Side-chain swaps in an antibody Fv against a helix-turn-helix regulator

The target was a helix-turn-helix transcriptional regulator from Lactobacillaceae.

Target sequence: MSFKDDIKTLRRQSNLTQEALAQKLHVTRQTVSTWETGKNMPSLETLHALSQLFNISLEKLLFNEEIAMKKDNIVVGLLV

Starting Fv, with heavy (HC) and light (LC) chains each numbered sequentially: VH: QVQLVQSGGGVVQPGRSLKLSCLASGYTNDSYFMNWVKQRPGRGLEWIGRILWKFGPIHYNQDFKDRFTISRDKSKNTLYLQMNSLRPEDTAVYYCARDQDGNLDDWGQGTLVTVSS VL: DIQMTQSPSTLSASVGDRVTITCKASENIDDELSWYQQKPGKAPKLLIYGASNLQTGVPSRFSGSGSGTDFTLTISSLQPDDFATYYCGQLERAPGTFGQGTKVEVK

The two are predicted to dock like this:
Amino acid sequence: MSFKDDIKTLRRQSNLTQEALAQKLHVTRQTVSTWETGKNMPSLETLHALSQLFNISLEKLLFNEEIAMKKDNIVVGLLV
Amino acid sequence: QVQLVQSGGGVVQPGRSLKLSCLASGYTNDSYFMNWVKQRPGRGLEWIGRILWKFGPIHYNQDFKDRFTISRDKSKNTLYLQMNSLRPEDTAVYYCARDQDGNLDDWGQGTLVTVSS
Amino acid sequence: DIQMTQSPSTLSASVGDRVTITCKASENIDDELSWYQQKPGKAPKLLIYGASNLQTGVPSRFSGSGSGTDFTLTISSLQPDDFATYYCGQLERAPGTFGQGTKVEVK
């Protein structure tokens, strides 16, 4: 599970073309395409803008549910 | 082996409610939409709406938004369609289907709903 | 909303014929067009995605072409298994929309 799949589905949920998303984020359409193909990651500033645009926490945007569950299990194990 | 198994159909009187279920199995990725599609007898396909499985936001066809509600239970891997105030024109086969990249690549077997007196 | 218009509505053909079905979108959808096949009593099946890409397990006699607003599904040599109804659809932008369908039936 990766950011590339999440960003693409979130963009489609917002009914935005790659060009429209790029305009909102002040980047090129080609830059958005590189995110969706997994070739690049957005900057931290752009990730924050994406989090606000999609109304999704940065944690959910960057991590899948499976990774979060494993992290929670490790924390519980350390406390026991 | 990806599979969508539907249930919950039947014959109901006008004005009543019905909840359809679609059980998903075999998916390892949760970055997709689950869709509901209506097909009246002898008619074409009509999109009802979709839910973004991972995050929960929903799109509706406006023709259905006031009477139909899409939901899911991630712990049961089940998609739902709640249909209220049913009318004879809601008589149809209802399909669930997965959309990952703008194409419905997996379909359930369909559930018949018949609304008649 | 993006309207999808298929032509023809019904097509009579014989085994071995070359069959062509067209789909027109009311606005530019680039290559975001899929084709589906449906046989009586069964769910639709994805044939073509991204206008021209064959879904796994679909015979090579099926092909898709087009971009923008005009799209074509072609069956190069019709087989008995190909008598069915065909739909184009787009789901890149909500609401998702389908063409009205093209029934391919025995001549």

Every structure and every change in binding described here was predicted by computation, and none was measured.

The first round made the swaps HC S31K/D99R, and the variant ranked far worse than the starting design, which remained the reference. HC Ser31 in CDR-H1 had rested against target Asp5 and hydrogen-bonded to target Asp6, while HC Asp99 in CDR-H3 had formed a salt bridge with target Arg12. The variant could not be placed reliably on the target. Repulsion between the new arginine and target Arg12 was a plausible cause, although the longer side chain at HC position 31 may also have contributed.

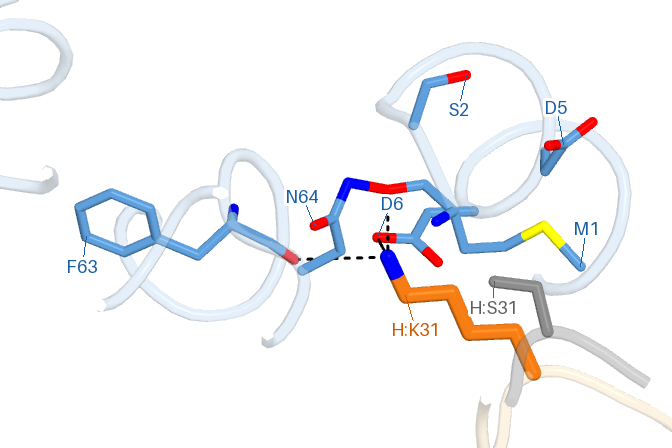
HC S31K near target Asp5 and Asp6, with the old side chain in gray, the new one in orange and target residues in blue. Each close-up shows one of several predicted models, with close polar atoms joined by dashes; some don't hold up in repeat predictions, and the text doesn't count them.

Round 2 combined HC F33L with LC E92T and left predicted affinity about the same. HC Phe33 in CDR-H1 had spanned target Thr9, Arg12 and Gln13, whereas leucine packed only against Gln13. In CDR-L3, threonine gave up the salt bridges from LC Glu92 to target Arg11 and Arg12. Target Gln13 lost its hydrogen bond to HC His59 but found new partners in HC Arg50 and the backbone of HC Pro57, which may have offset the losses. Neither swap was kept.

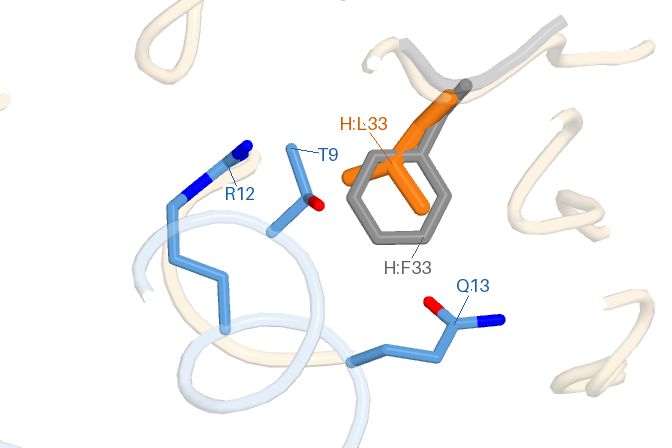
HC F33L beside target Thr9, Arg12 and Gln13.

In round 3, HC N29F with LC E92F gave a far poorer predicted binder. HC Asn29 in CDR-H1 had touched target Met1, and LC Glu92 had paired with target Arg11 and Arg12. No dependable model of the new complex emerged. Since those salt bridges had been lost without net cost in round 2, the bulk of one or both rings was a likelier cause than the missing charge alone.

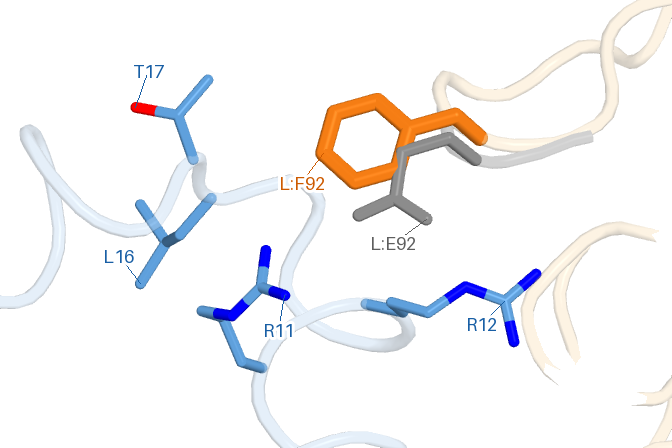
LC E92F, laid onto the earlier design's pose, near target Arg11, Arg12, Leu16 and Thr17.

Round 4 tested HC P57N, which ranked level with the reference and was not retained. Proline and asparagine both lay against target Gln13, suggesting that this CDR-H2 position did not need the rigid proline ring.

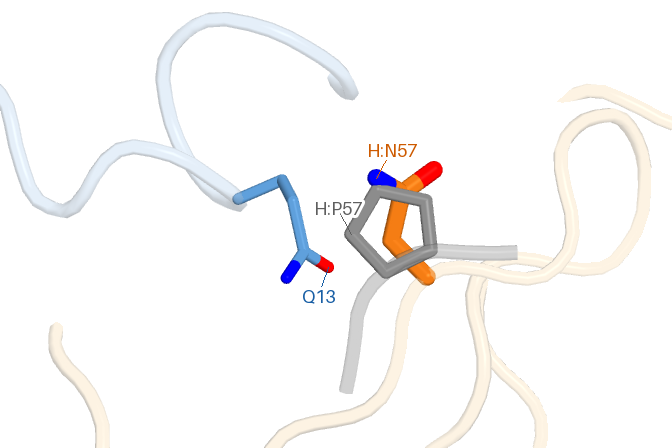
HC P57N next to target Gln13.

HC N29G, in round 5, was expected to leave affinity essentially unchanged. Glycine lost the contact with target Met1 and made no lasting one in its place, so that touch at the target's N-terminus apparently contributed little. The reference kept its asparagine.

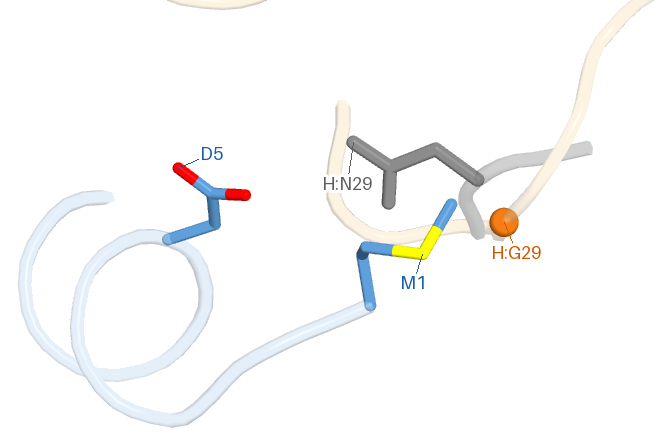
HC N29G with target Met1 and Asp5.

Round 6 introduced LC E92D/A94F, and predicted affinity was far lower. In the reference, LC Glu92 reached target Arg11 and Arg12, and the backbone of LC Ala94 hydrogen-bonded to target Asn15. The variant's binding mode was too uncertain to interpret. Aspartate kept the charge on a shorter arm and phenylalanine added considerable bulk, so either could have disturbed the fit of CDR-L3.

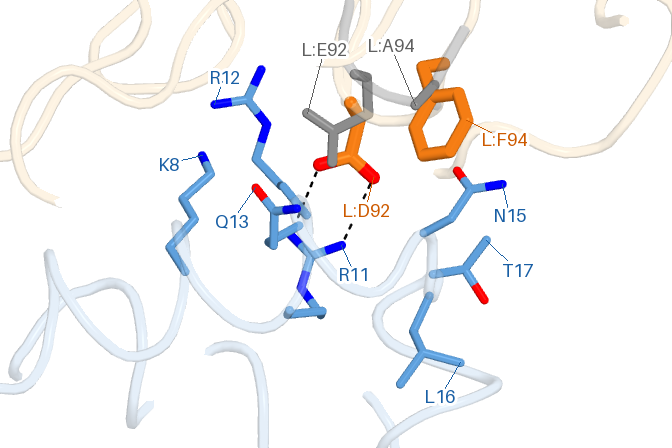
LC E92D/A94F among target residues including Arg11, Arg12 and Asn15.

Round 7 made the single swap LC R93M, which outperformed the reference in silico. The arginine in CDR-L3 had only grazed target Asn15, whereas methionine packed against it. A flexible, uncharged side chain probably settled more readily on this target loop, and removing a positive charge from the neighborhood of target Arg11 and Arg12 may have helped. The variant became the reference.

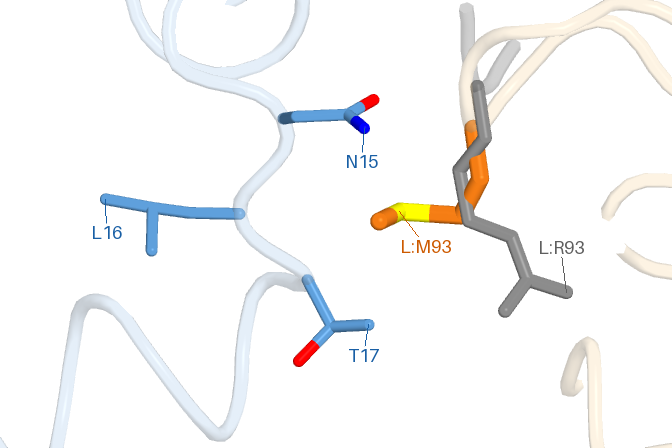
LC R93M beside target Asn15, Leu16 and Thr17.

In round 8, HC K54I/Q100R was expected to reduce affinity. HC Lys54 in CDR-H2 had made a salt bridge with target Asp6 and a hydrogen bond with target Asn64, while HC Gln100 in CDR-H3 had brushed target Thr9 and Arg12. The new contacts could not be established. Isoleucine could supply neither of lysine's polar interactions, and arginine would have brought like charge toward target Arg12, so both swaps were suspect.

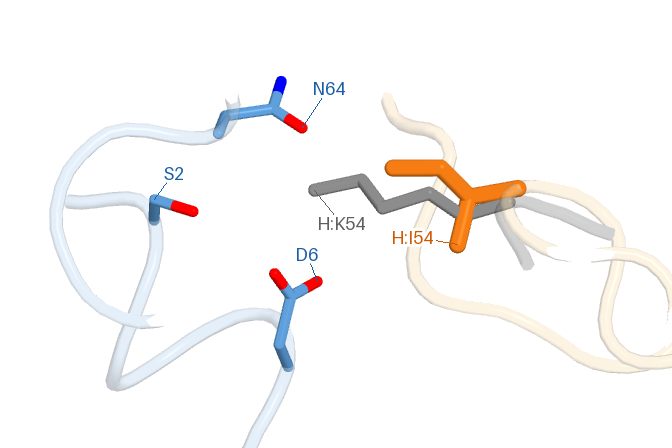
HC K54I, laid onto the earlier design's pose, with target Ser2, Asp6 and Asn64.

LC L91D/A94L followed in round 9 and ranked far worse. LC Leu91 and Ala94 had used their backbones to hydrogen-bond to target Arg12 and Asn15, respectively. The variant yielded no trustworthy placement. Side chains help set a loop's shape even when its backbone makes the contacts, so the new charge or the added bulk may have shifted CDR-L3.

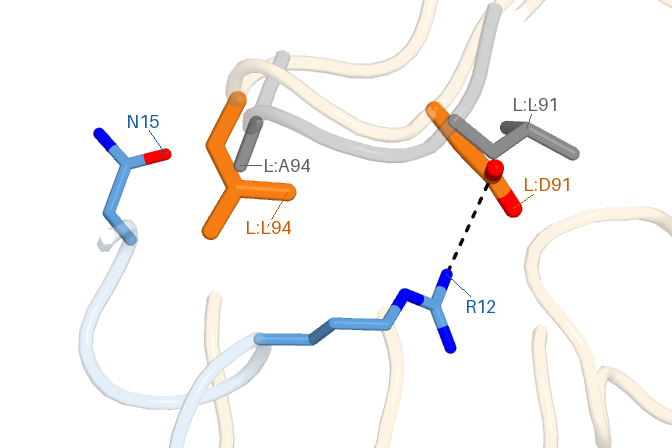
LC L91D/A94L near target Arg12 and Asn15.

Round 10 tried LC D30Y/M93V, a poorer predicted binder than the reference. LC Asp30 in CDR-L1 had lacked a steady partner, and tyrosine reached target Arg29. Elsewhere, HC Asn29 gained a hydrogen bond to target Asp5, and HC Lys74 a salt bridge to target Glu65. Valine, however, only skimmed target Asn15 and Thr17. The loss of methionine's packing may have outweighed the gains, though the swaps were not tested separately.

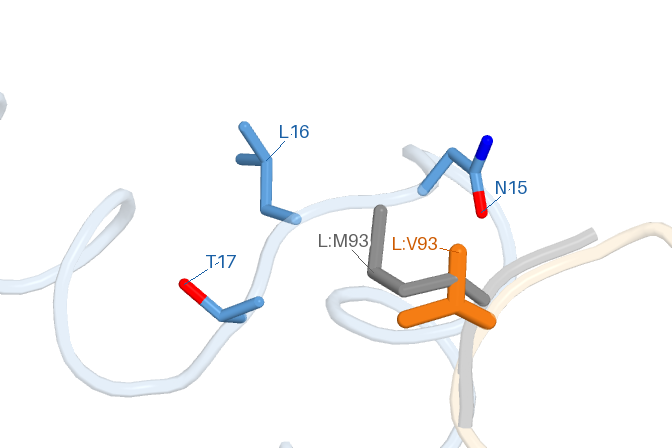
LC M93V with target Asn15, Leu16 and Thr17.

With HC H59S and LC L91I in round 11, predicted affinity was higher. HC His59 in CDR-H2 had packed against target Gln13 and hydrogen-bonded to its side chain and backbone, and serine kept only the side-chain bond. LC Ile91 preserved the backbone hydrogen bond to target Arg12. HC Leu52 gained packing against target Leu10, while HC Arg50 lost its bond to the backbone of target Arg12. The smaller serine may have let CDR-H2 settle differently, but neither swap could be credited alone. Both were carried forward.

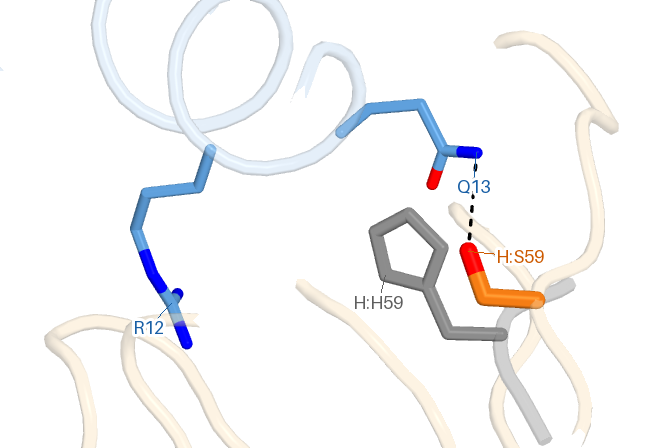
HC H59S beside target Arg12 and Gln13.

Round 12 brought HC K54Y/I58T, which underperformed in silico by a wide margin. Tyrosine lay against target Met1 and Glu65, abandoning lysine's salt bridge with target Asp6, while HC position 58 stayed in marginal contact with target Gln13. HC Leu52 lost its packing against target Leu10, as did HC Phe55 against target Asp6, and HC Asp101 approached the like charge of target Asp5. New hydrogen bonds to target Lys8 and Arg12 evidently did not compensate. Together with round 8, this suggested that a positive charge opposite target Asp6 mattered.

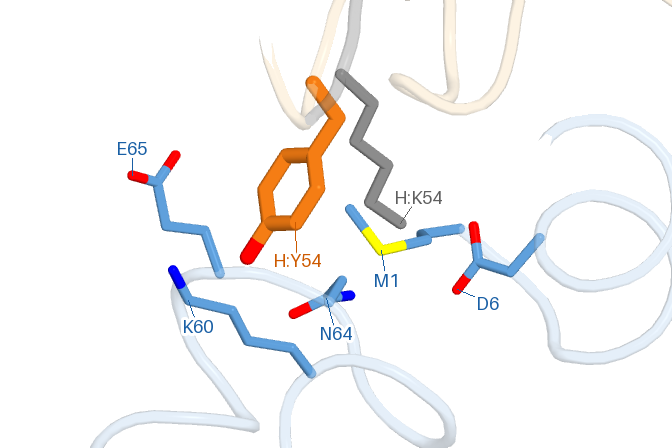
HC K54Y among target Met1, Asp6, Lys60, Asn64 and Glu65.

In round 13, HC F33I alone ranked worse. Phenylalanine had covered target Thr9, Arg12 and Gln13, and isoleucine scarcely reached them, although HC Arg50 regained its bond to the backbone of target Arg12. A broad, flat ring seemed to fit this helix face better than a β-branched side chain. Leucine had been tolerated in round 2, but it had kept its packing against target Gln13 and came with a second swap in an earlier reference.

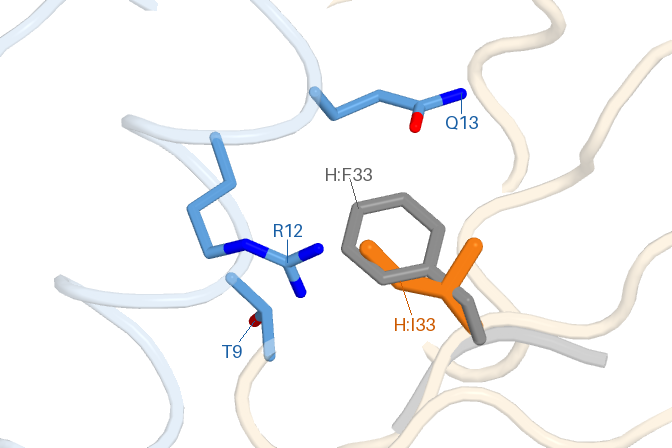
HC F33I facing target Thr9, Arg12 and Gln13.

Round 14 paired HC P57Q with LC E32Q and was expected to enhance affinity. HC Gln57 packed against target Gln13 as proline had, and LC position 32 in CDR-L1 made no persistent target contact before or after. The contacts did not explain the gain. Both swaps entered the reference.

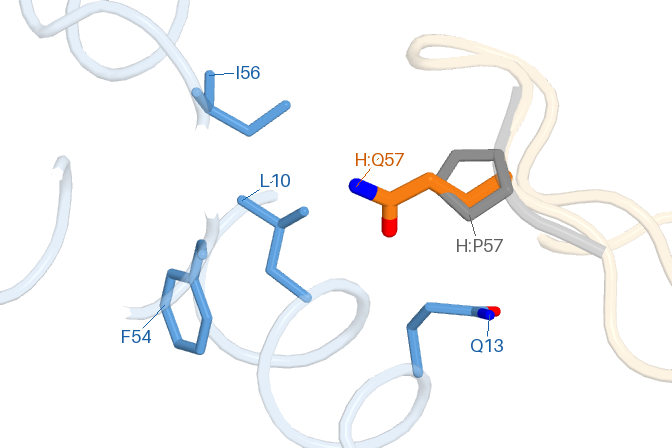
HC P57Q with target Leu10, Gln13, Phe54 and Ile56.

HC F33Y/L52S, in round 15, produced a far poorer predicted binder. Tyrosine kept the ring's packing and added hydrogen bonds to the backbone of target Thr9 and Gln13. HC Leu52 had rested on target Thr9 and Leu10, whereas serine turned to hydrogen-bond with target Gln13, which lost its bond to HC Ser59. Further contacts appeared at HC Arg50, Lys54 and Phe55. Polar groups must shed water to form interface hydrogen bonds, so the new bonds may have been a poor exchange for leucine's nonpolar packing.

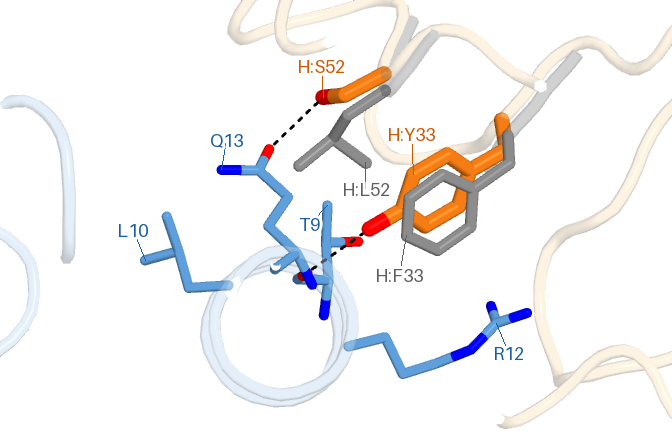
HC F33Y/L52S against target Thr9, Leu10, Arg12 and Gln13.

Round 16 combined HC Q100D with LC M93I, and predicted affinity was lower. Aspartate lost the faint contacts of HC Gln100 with target Asp5, Thr9 and Arg12. LC Met93 by then lay across target Asn15, Leu16 and Thr17, but isoleucine reached only Asn15. The salt bridge from HC Lys74 to target Glu65 also disappeared, as did the backbone hydrogen bond from LC Glu92 to target Arg12. As in round 10, a shorter, branched residue covered less of the target loop, a plausible but not isolated cause.

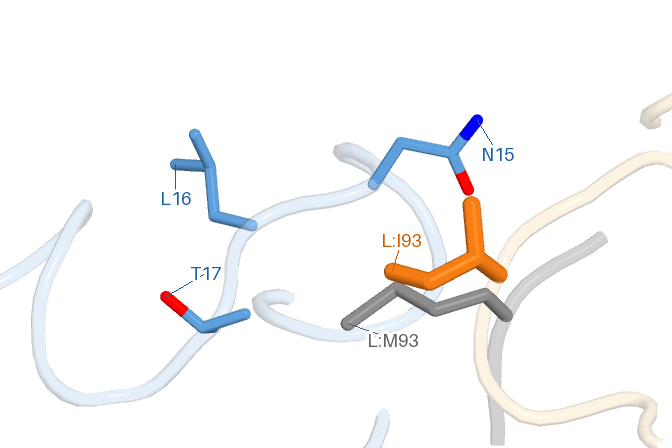
LC M93I near target Asn15, Leu16 and Thr17.

In round 17, HC F33H/D99E ranked far worse. Histidine packed against target Thr9 and Gln13 and hydrogen-bonded to the latter, but no longer covered target Arg12. Glutamate kept the salt bridge to that arginine. LC Glu92 lost its backbone bond to target Arg12, LC Met93 left target Leu16, and HC Lys74 parted from target Glu65. The more polar ring, the longer acid or both may have upset the geometry around target Arg12, even with the charge pairing intact.

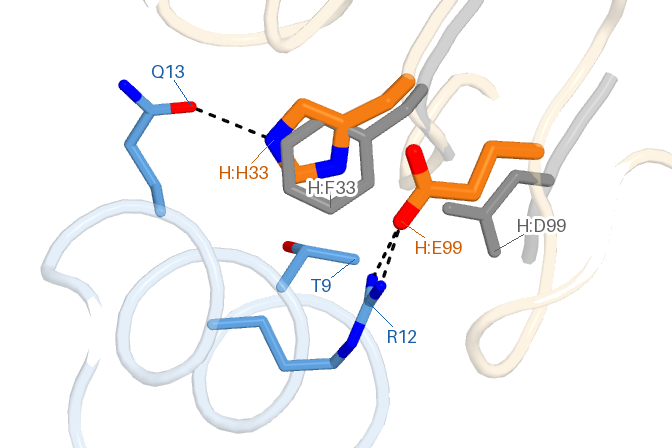
HC F33H/D99E with target Thr9, Arg12 and Gln13.

The best design overall was the reference from round 14, carrying HC P57Q/H59S and LC E32Q/L91I/R93M. It ranked far better than the starting design, and its interface was predicted with moderate confidence.

Its sequence: VH: QVQLVQSGGGVVQPGRSLKLSCLASGYTNDSYFMNWVKQRPGRGLEWIGRILWKFGQISYNQDFKDRFTISRDKSKNTLYLQMNSLRPEDTAVYYCARDQDGNLDDWGQGTLVTVSS VL: DIQMTQSPSTLSASVGDRVTITCKASENIDDQLSWYQQKPGKAPKLLIYGASNLQTGVPSRFSGSGSGTDFTLTISSLQPDDFATYYCGQIEMAPGTFGQGTKVEVK

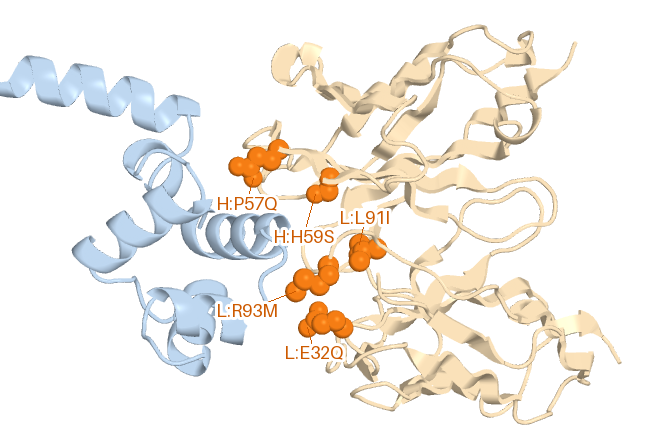
The whole final complex, with the target in pale blue, the binder in pale orange and side chains that differ from the start as orange spheres.

The predictions favored a binder that matched the charges along the target's N-terminal helix. HC Asp99 and LC Glu92 met target Arg12, with LC Glu92 also reaching target Arg11. HC Asp101 met target Lys8, and HC Lys54, supported by HC Ser31, met target Asp6. Of these, LC Glu92 appeared replaceable in one combination. For packing, the favored design placed phenylalanine at HC 33 across target Thr9, Arg12 and Gln13, and nonpolar HC Leu52 and Phe55 around target Leu10. Glutamine at HC 57 and serine at HC 59 flanked target Gln13, though each had arrived with a partner swap. In CDR-L3, the predictions favored a long, flexible, uncharged methionine at LC 93, the only gain traced to a single swap, with an aliphatic residue at LC 91 and a small one at LC 94 supplying backbone hydrogen bonds.

The predictions disfavored isoleucine at HC 33. On the weaker evidence of paired swaps, they also disfavored arginine at HC 99 or 100 near target Arg12, loss of the lysine at HC 54, a small polar residue at HC 52, β-branching at LC 93, and added bulk at LC 92 or 94. Extra hydrogen bonds did not rescue variants that gave up the nonpolar packing against target Leu10.